# A minibinder against a transglycosylase SLT domain protein

The target was a transglycosylase SLT domain-containing protein from Alphaproteobacteria, and the starting design was a 71-residue helical minibinder.

Target: MTNAPAPPPGLSPRHLFLYVVRPTVATLMGPDVPGMASDAAVELLMGTIAQESGFRALDQITSAADRTIGPAYGLYQIEPATLDDLYDNFLRFRPSLAARLAGLAASWPSTTMQLVTNLSYATAVARLLYYRSPVRLANPGDIEGHARVWKQVYNTPKGKGRPEDFVANYRRLVAPYL

Starting design: MKLTKEELKKEAEEFAKALPNDPVSKENGIKVAAHYLKKIDNPDALDIWKKAFYKKFGKDGIDDLFKEFLK

Modelled complex:
Amino acid sequence: MTNAPAPPPGLSPRHLFLYVVRPTVATLMGPDVPGMASDAAVELLMGTIAQESGFRALDQITSAADRTIGPAYGLYQIEPATLDDLYDNFLRFRPSLAARLAGLAASWPSTTMQLVTNLSYATAVARLLYYRSPVRLANPGDIEGHARVWKQVYNTPKGKGRPEDFVANYRRLVAPYL
Amino acid sequence: MKLTKEELKKEAEEFAKALPNDPVSKENGIKVAAHYLKKIDNPDALDIWKKAFYKKFGKDGIDDLFKEFLK
Repeated sequence: MTNAPAPPPGLSPRHLFLYVVRPTVATLMGPDVPGMASDAAVELLMGTIAQESGFRALDQITSAADRTIGPAYGLYQIEPATLDDLYDNFLRFRPSLAARLAGLAASWPSTTMQLVTNLSYATAVARLLYYRSPVRLANPGDIEGHARVWKQVYNTPKGKGRPEDFVANYRRLVAPYL
Repeated sequence: MKLTKEELKKEAEEFAKALPNDPVSKENGIKVAAHYLKKIDNPDALDIWKKAFYKKFGKDGIDDLFKEFLK
């Protein structure tokens, strides 16, 4: 009988689940945002990390010939324009929620760079990107449903990610560690 | 964005009230306020937002932070 493969190098999915993702969505809760914290939201965010960065890519120059940093930042691969839009067109109308998000930020570095350096802030932003969408979350345990929500809401027009890849990454990188 | 004085006051007071009571949250809250203020078309907006922060945190350092983040 073969053993399960070793986890890939990177941040521990179990530690992110316990100490970052669950507590972060709980911190965003309030009567103004029903459904913010749920098992479904936590599962979706964990799958999003798995699909977007594999728990290891933060934002990097990919080769000597390509020395540009990509347009997306951190474990959740969030673009600065997406973050600006969240503030301008969603949080602007929800001052209490905006203040809760501000409370998760550090004083340094820039808020954009904190998408890389501040795991709780990045998680909160990713949660809000899903929350602002009218698309209903899938039920807990519904990996294929999480893939569909990710594809509809989070995948960018330039993205070529497939729901099948999300499912495979979730089963490999997330499911053993929840 | 064009808002009335009363809308701005309600927003600013709600935002400041909801911030945690620590210096890091004060600074980050003012960063967010400054981001909004750059896009608000109302000459009273800065004073209204400053007063909401004075109410929450007192006056010390508030004006300098707003000046810094509105550059």

The binder's first helix lay along target residues R92 to A99, with F15 against P95, A98 and A99. Its second helix ran from the target's A105–S107 loop to Y87, D88 and R92. Binder E11 and K39 formed salt bridges with target R92 and D88, respectively.

All structures and outcomes here were computed by a structure prediction model, not measured in an assay. Each mutant was compared with the parent, the best design up to that point. Swaps always refer to binder residues.

## Y36->I

Y36->I gave a much poorer predicted binder. The tyrosine, in helix 2, had rested against target Y87 and R92, and the mutant could not be placed reliably. A short, branched side chain probably could not replace the ring's broad face.

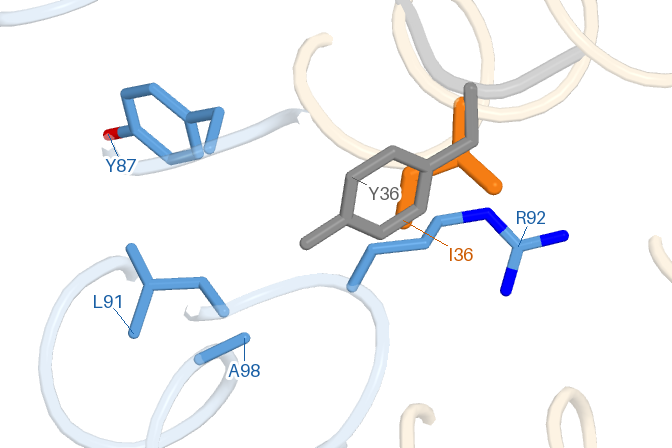
Y36->I laid onto the parent's pose near Y87, L91, R92 and A98, with the old side chain gray, the new one orange and target residues blue. Only one of the repeated predictions is pictured each time, with dashes for its possible hydrogen bonds; some don't hold up in repeat predictions, and the text doesn't count them.

## E27->R + H35->F + Y54->R

The modelled interface deteriorated sharply with these swaps. F35 leaned on target Y87 but lacked histidine's hydrogen bond to D88, while neither new arginine held a contact. Binder E14 also lost its hydrogen bond to target S96, and V24 left A106. No single swap could be blamed.

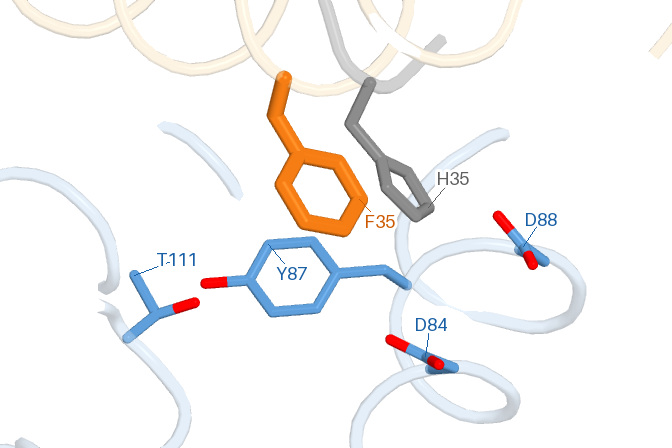
H35->F beside target D84, Y87, D88 and T111.

## E14->L + V24->I + I40->A

Predicted affinity fell steeply, and no dependable pose emerged. In the parent, E14 had touched target P95 and hydrogen-bonded to S96, V24 had met A106, and I40 had met R92. Lost polarity, added bulk or lost reach could each have contributed.

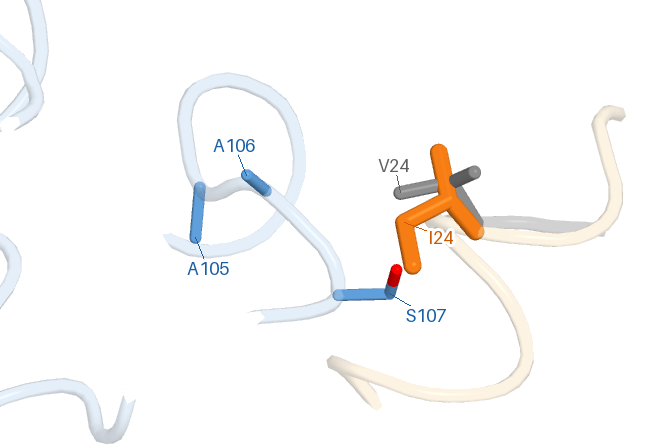
V24->I laid onto the parent's pose beside target A105, A106 and S107.

## E14->D

E14->D was predicted to be very harmful, leaving the binder's placement uncertain. Aspartate kept the charge but was one methylene shorter, perhaps too short to reach target S96 from helix 1 in this parent.

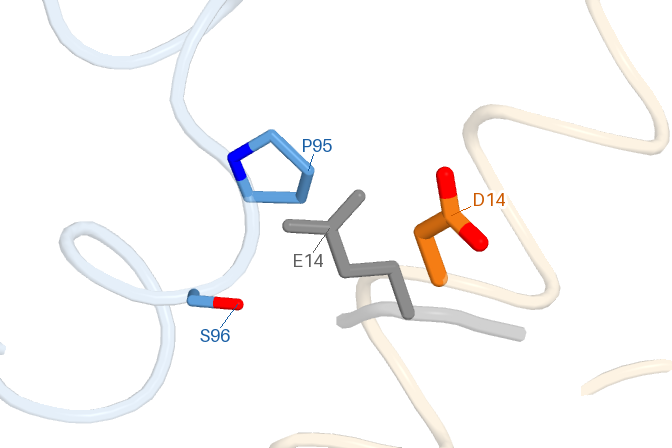
E14->D beside target P95 and S96.

## E14->Y

With E14->Y, the design was a far poorer predicted binder and had no convincing pose. A bulky, neutral ring may have fitted badly where glutamate had met target P95 and S96.

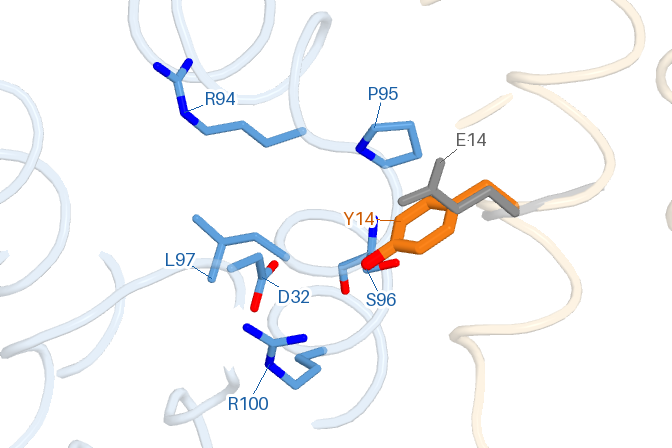
E14->Y laid onto the parent's pose near target R94, P95, S96 and R100.

## Y36->F

Y36->F increased predicted affinity, and this mutant became the parent. The ring kept target Y87 and R92 and added L91 and A98. Removing the hydroxyl presumably let it settle into this largely nonpolar patch. Elsewhere, binder E14 gained packing against target S96, while K31 lost its hydrogen bond to the S107 backbone.

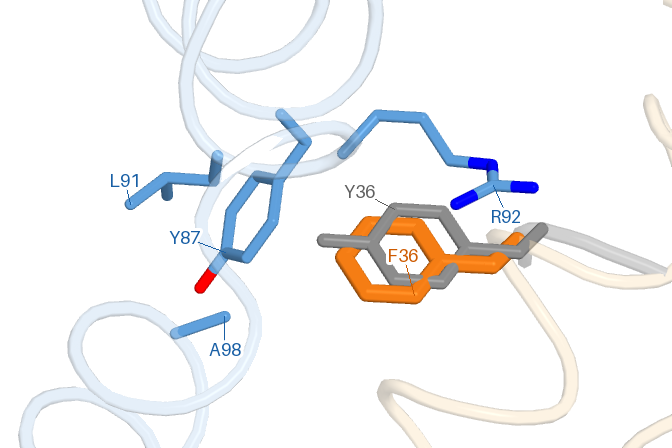
Y36->F among target Y87, L91, R92 and A98.

## E11->Q + E14->F + G29->K

Together these swaps were predicted to be severely harmful, and the pose became unreliable. They removed the charge that paired with target R92 and the hydrogen-bonding group facing S96, and put a long side chain where glycine had grazed A102. Their effects could not be separated.

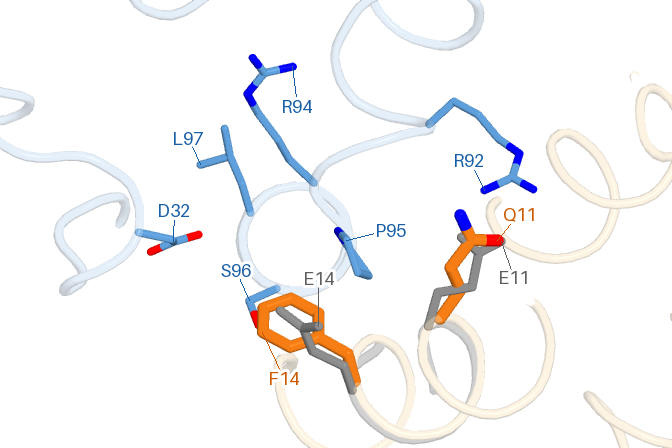
E14->F and E11->Q laid onto the parent's pose near target R92, P95 and S96.

## M1->H + L8->R + F15->L

This mutant was a much poorer predicted binder, with no trustworthy placement. M1 had lain against target R92 and F93, and L8 had only brushed R92. Shrinking F15 may have uncovered the nonpolar surface at P95, A98 and A99, although the other swaps could also have mattered.

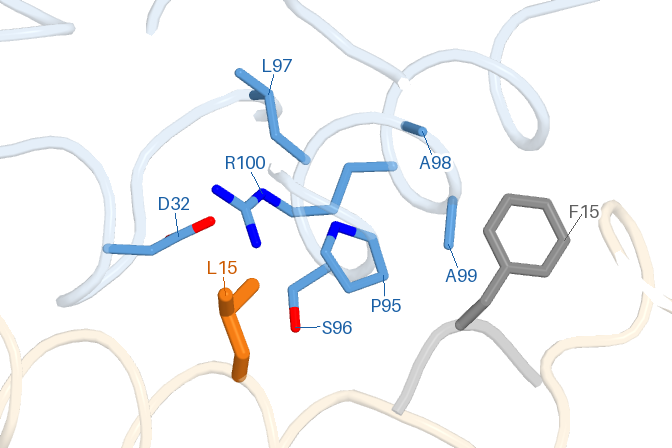
F15->L laid onto the parent's pose near target P95, A98 and A99.

## F36->Q

F36->Q made the modelled interface deteriorate badly, and no firm pose remained. A polar amide was probably a poor substitute for the ring between target Y87, L91, R92 and A98.

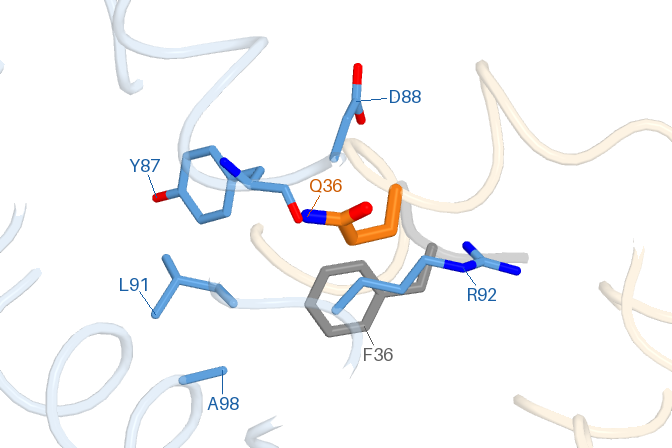
F36->Q among target Y87, L91, R92 and A98.

## P23->A

P23->A was predicted to be harmless but brought no gain, so it was not kept. Neither residue at this helix 2 position made lasting contact with the target.

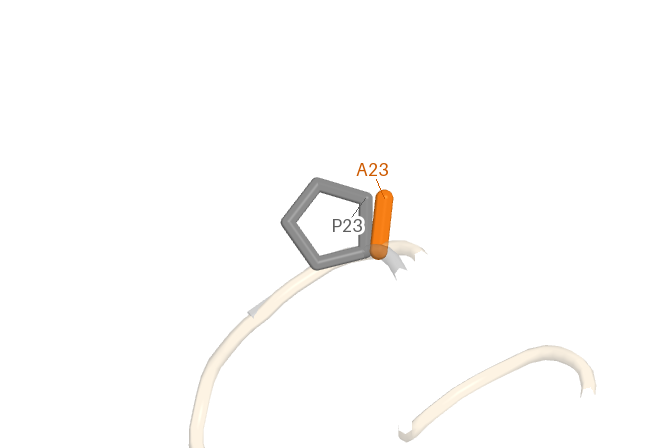
P23->A, with no target residue close enough to be drawn.

## F15->T + E27->S + I40->V

Predicted affinity dropped greatly, and the binder could not be confidently positioned. Every swap shortened a side chain. F15 had covered target P95, A98 and A99, I40 had touched R92, and E27 had skimmed S107. The lost ring was a plausible but unproven cause.

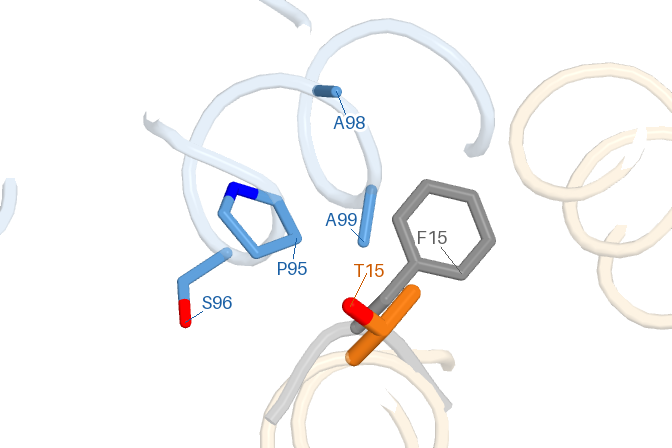
F15->T beside target P95, S96, A98 and A99.

## L8->V + E11->R + H35->R

The modelled interface improved, and all three swaps were carried forward. Where histidine had hydrogen-bonded to target D88, R35 formed salt bridges with D84 and D88 and lay against Y87, a good chemical match for this acidic patch. R11 kept its contact with P95 but traded the R92 salt bridge for a nearby like charge. V8 held no contact, and binder K39 replaced I40 against R92. The gain could be credited only to the set.

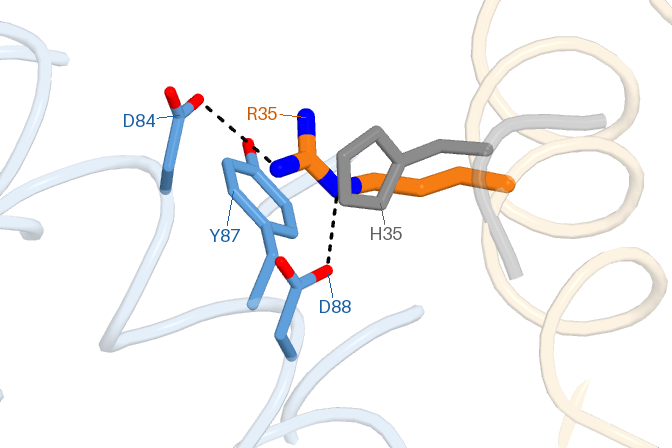
H35->R beside target D84, Y87 and D88.

## E14->Q + L19->F + F36->M

This combination was a far poorer predicted binder and yielded no reliable pose. It neutralized E14 beside target S96, enlarged the loop residue resting on A99, and replaced the ring facing Y87 and L91 with a flexible chain. Any of these might have been responsible.

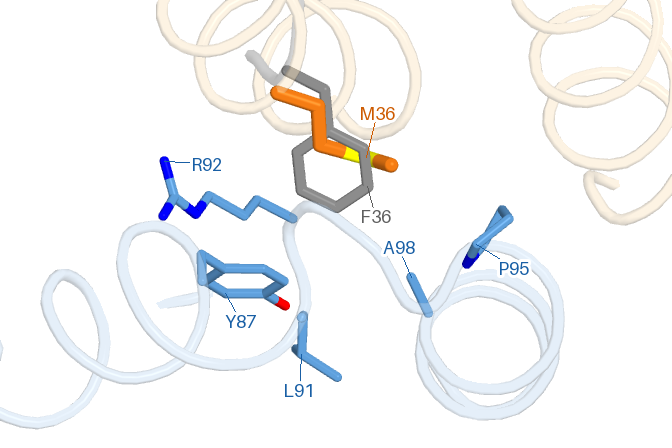
F36->M among target Y87, L91, R92 and A98.

## M1->Q + K31->E + F36->L

Predicted affinity decreased sharply. L36 retained only target R92, losing Y87, L91 and A98, which suggested that leucine could not fill the ring's place. Q1 lost F93, E31 held no contact, and binder E14 came away from S96. New contacts from binder R11 to the R92 backbone and from V32 to A102 did not compensate.

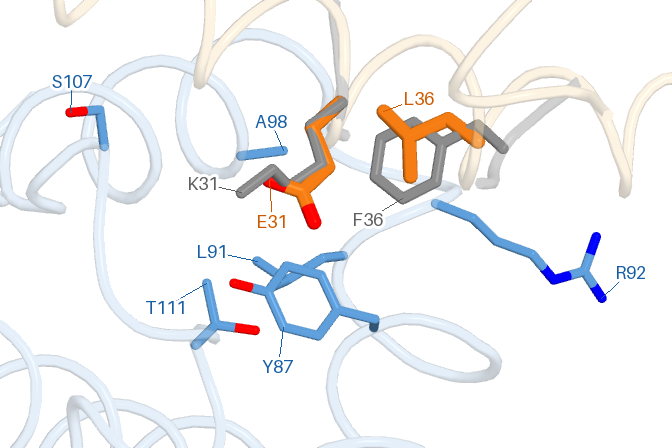
F36->L and K31->E near target Y87, L91, R92 and S107.

## R11->T + E14->D + N28->F

These swaps left predicted affinity about the same and were not kept. T11 still touched target P95, without the like charge near R92, and D14 kept P95 but lost S96. F28 gave up hydrogen bonds to the A105 and A106 backbone and packed against A102, A105 and T111. E14->D had been very harmful alone in an earlier parent, so its cost evidently depended on context, perhaps being offset here by the new ring.

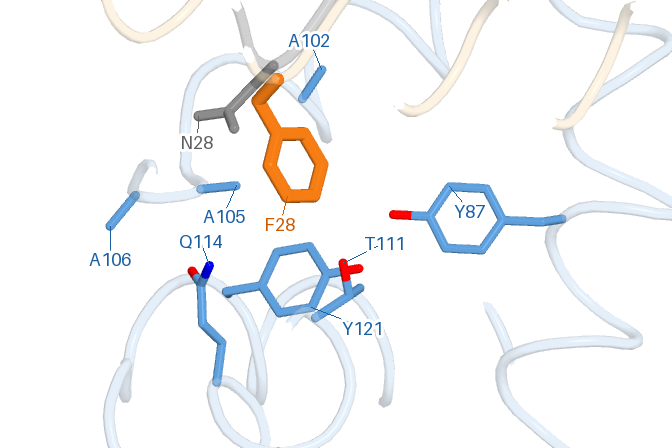
N28->F near target A102, A105, A106 and T111.

## F15->L + E27->K + R35->Y

The modelled interface deteriorated greatly, leaving no credible pose. The mutant lacked both the ring over target P95, A98 and A99 and the charge that paired with D84 and D88. It also reversed a charge near S107, so the cause stayed unresolved.

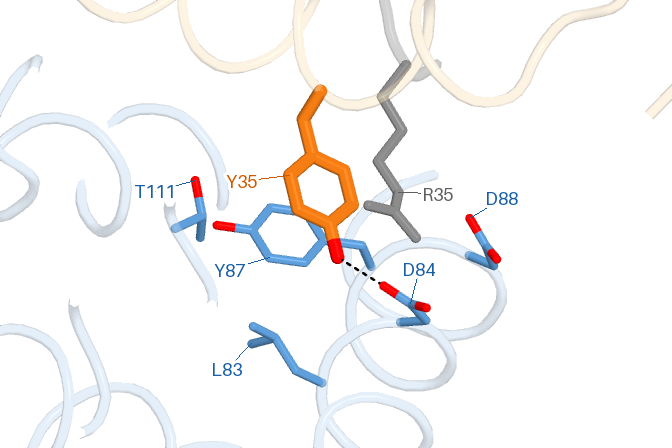
R35->Y near target D84, Y87 and D88.

## R35->H

R35->H was predicted to be roughly neutral, and the parent stayed. Histidine kept target Y87 but lost the salt bridges. The pose shifted: binder A18 and L19 took over P95 from R11 and E14, R11 leaned on R92, and M1 left F93. The salt bridges thus seemed dispensable and were unlikely to explain the earlier gain alone.

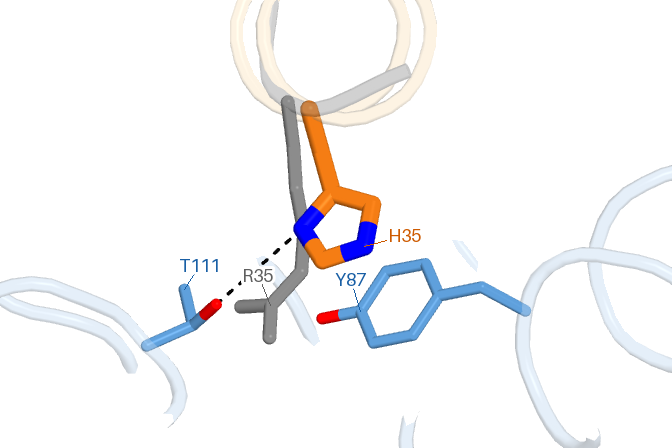
R35->H near target Y87 and T111, with the parent laid onto the new pose.

## E13->D + D22->N + Y54->K

This mutant was a better predicted binder and became the parent. None of these positions, in helix 1, the following loop and helix 3, held a target contact before or after. Binder R11 gained a hydrogen bond to the target's R92 backbone, but the contacts did not explain how the swaps helped.

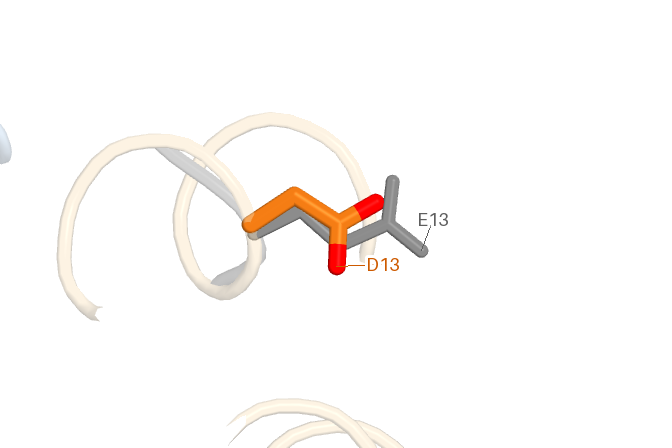
E13->D, with no target residue close enough to be drawn.

## The resulting design

That mutant was the best overall, a far better predicted binder than the start, with a confidently modelled interface. It carried L8->V + E11->R + E13->D + D22->N + H35->R + Y36->F + Y54->K.

Final design: MKLTKEEVKKRADEFAKALPNNPVSKENGIKVAARFLKKIDNPDALDIWKKAFKKKFGKDGIDDLFKEFLK

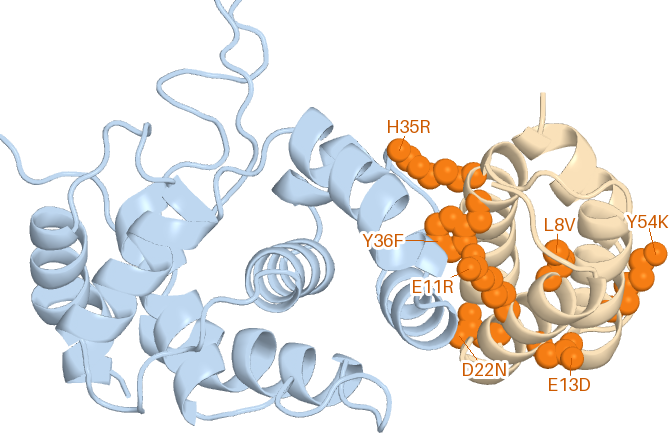
The final complex, with the target pale blue, the binder pale orange and side chains that differ from the start as orange spheres.

## What the target wants from a binder

The predictions most clearly favored phenylalanine at binder position 36, against target L91, R92 and A98. Tyrosine did less well, isoleucine and glutamine did far worse, and leucine and methionine appeared only in much poorer combinations. They also favored keeping F15 over target P95, A98 and A99, although smaller residues there were never tested alone.

Glutamate was the safest choice at binder position 14, beside target P95, even though its S96 hydrogen bond was absent from the final model. Position 35, facing target D84, Y87 and D88, accepted arginine or histidine, whereas phenylalanine and tyrosine occurred only in poor combinations. Positions 11 and 28 appeared more flexible, and a salt bridge to target R92 was not required.

Overall, the predictions favored two phenylalanines on the target's nonpolar surface with polar residues around them, and disfavored shrinking either ring or placing large hydrophobic side chains at position 14.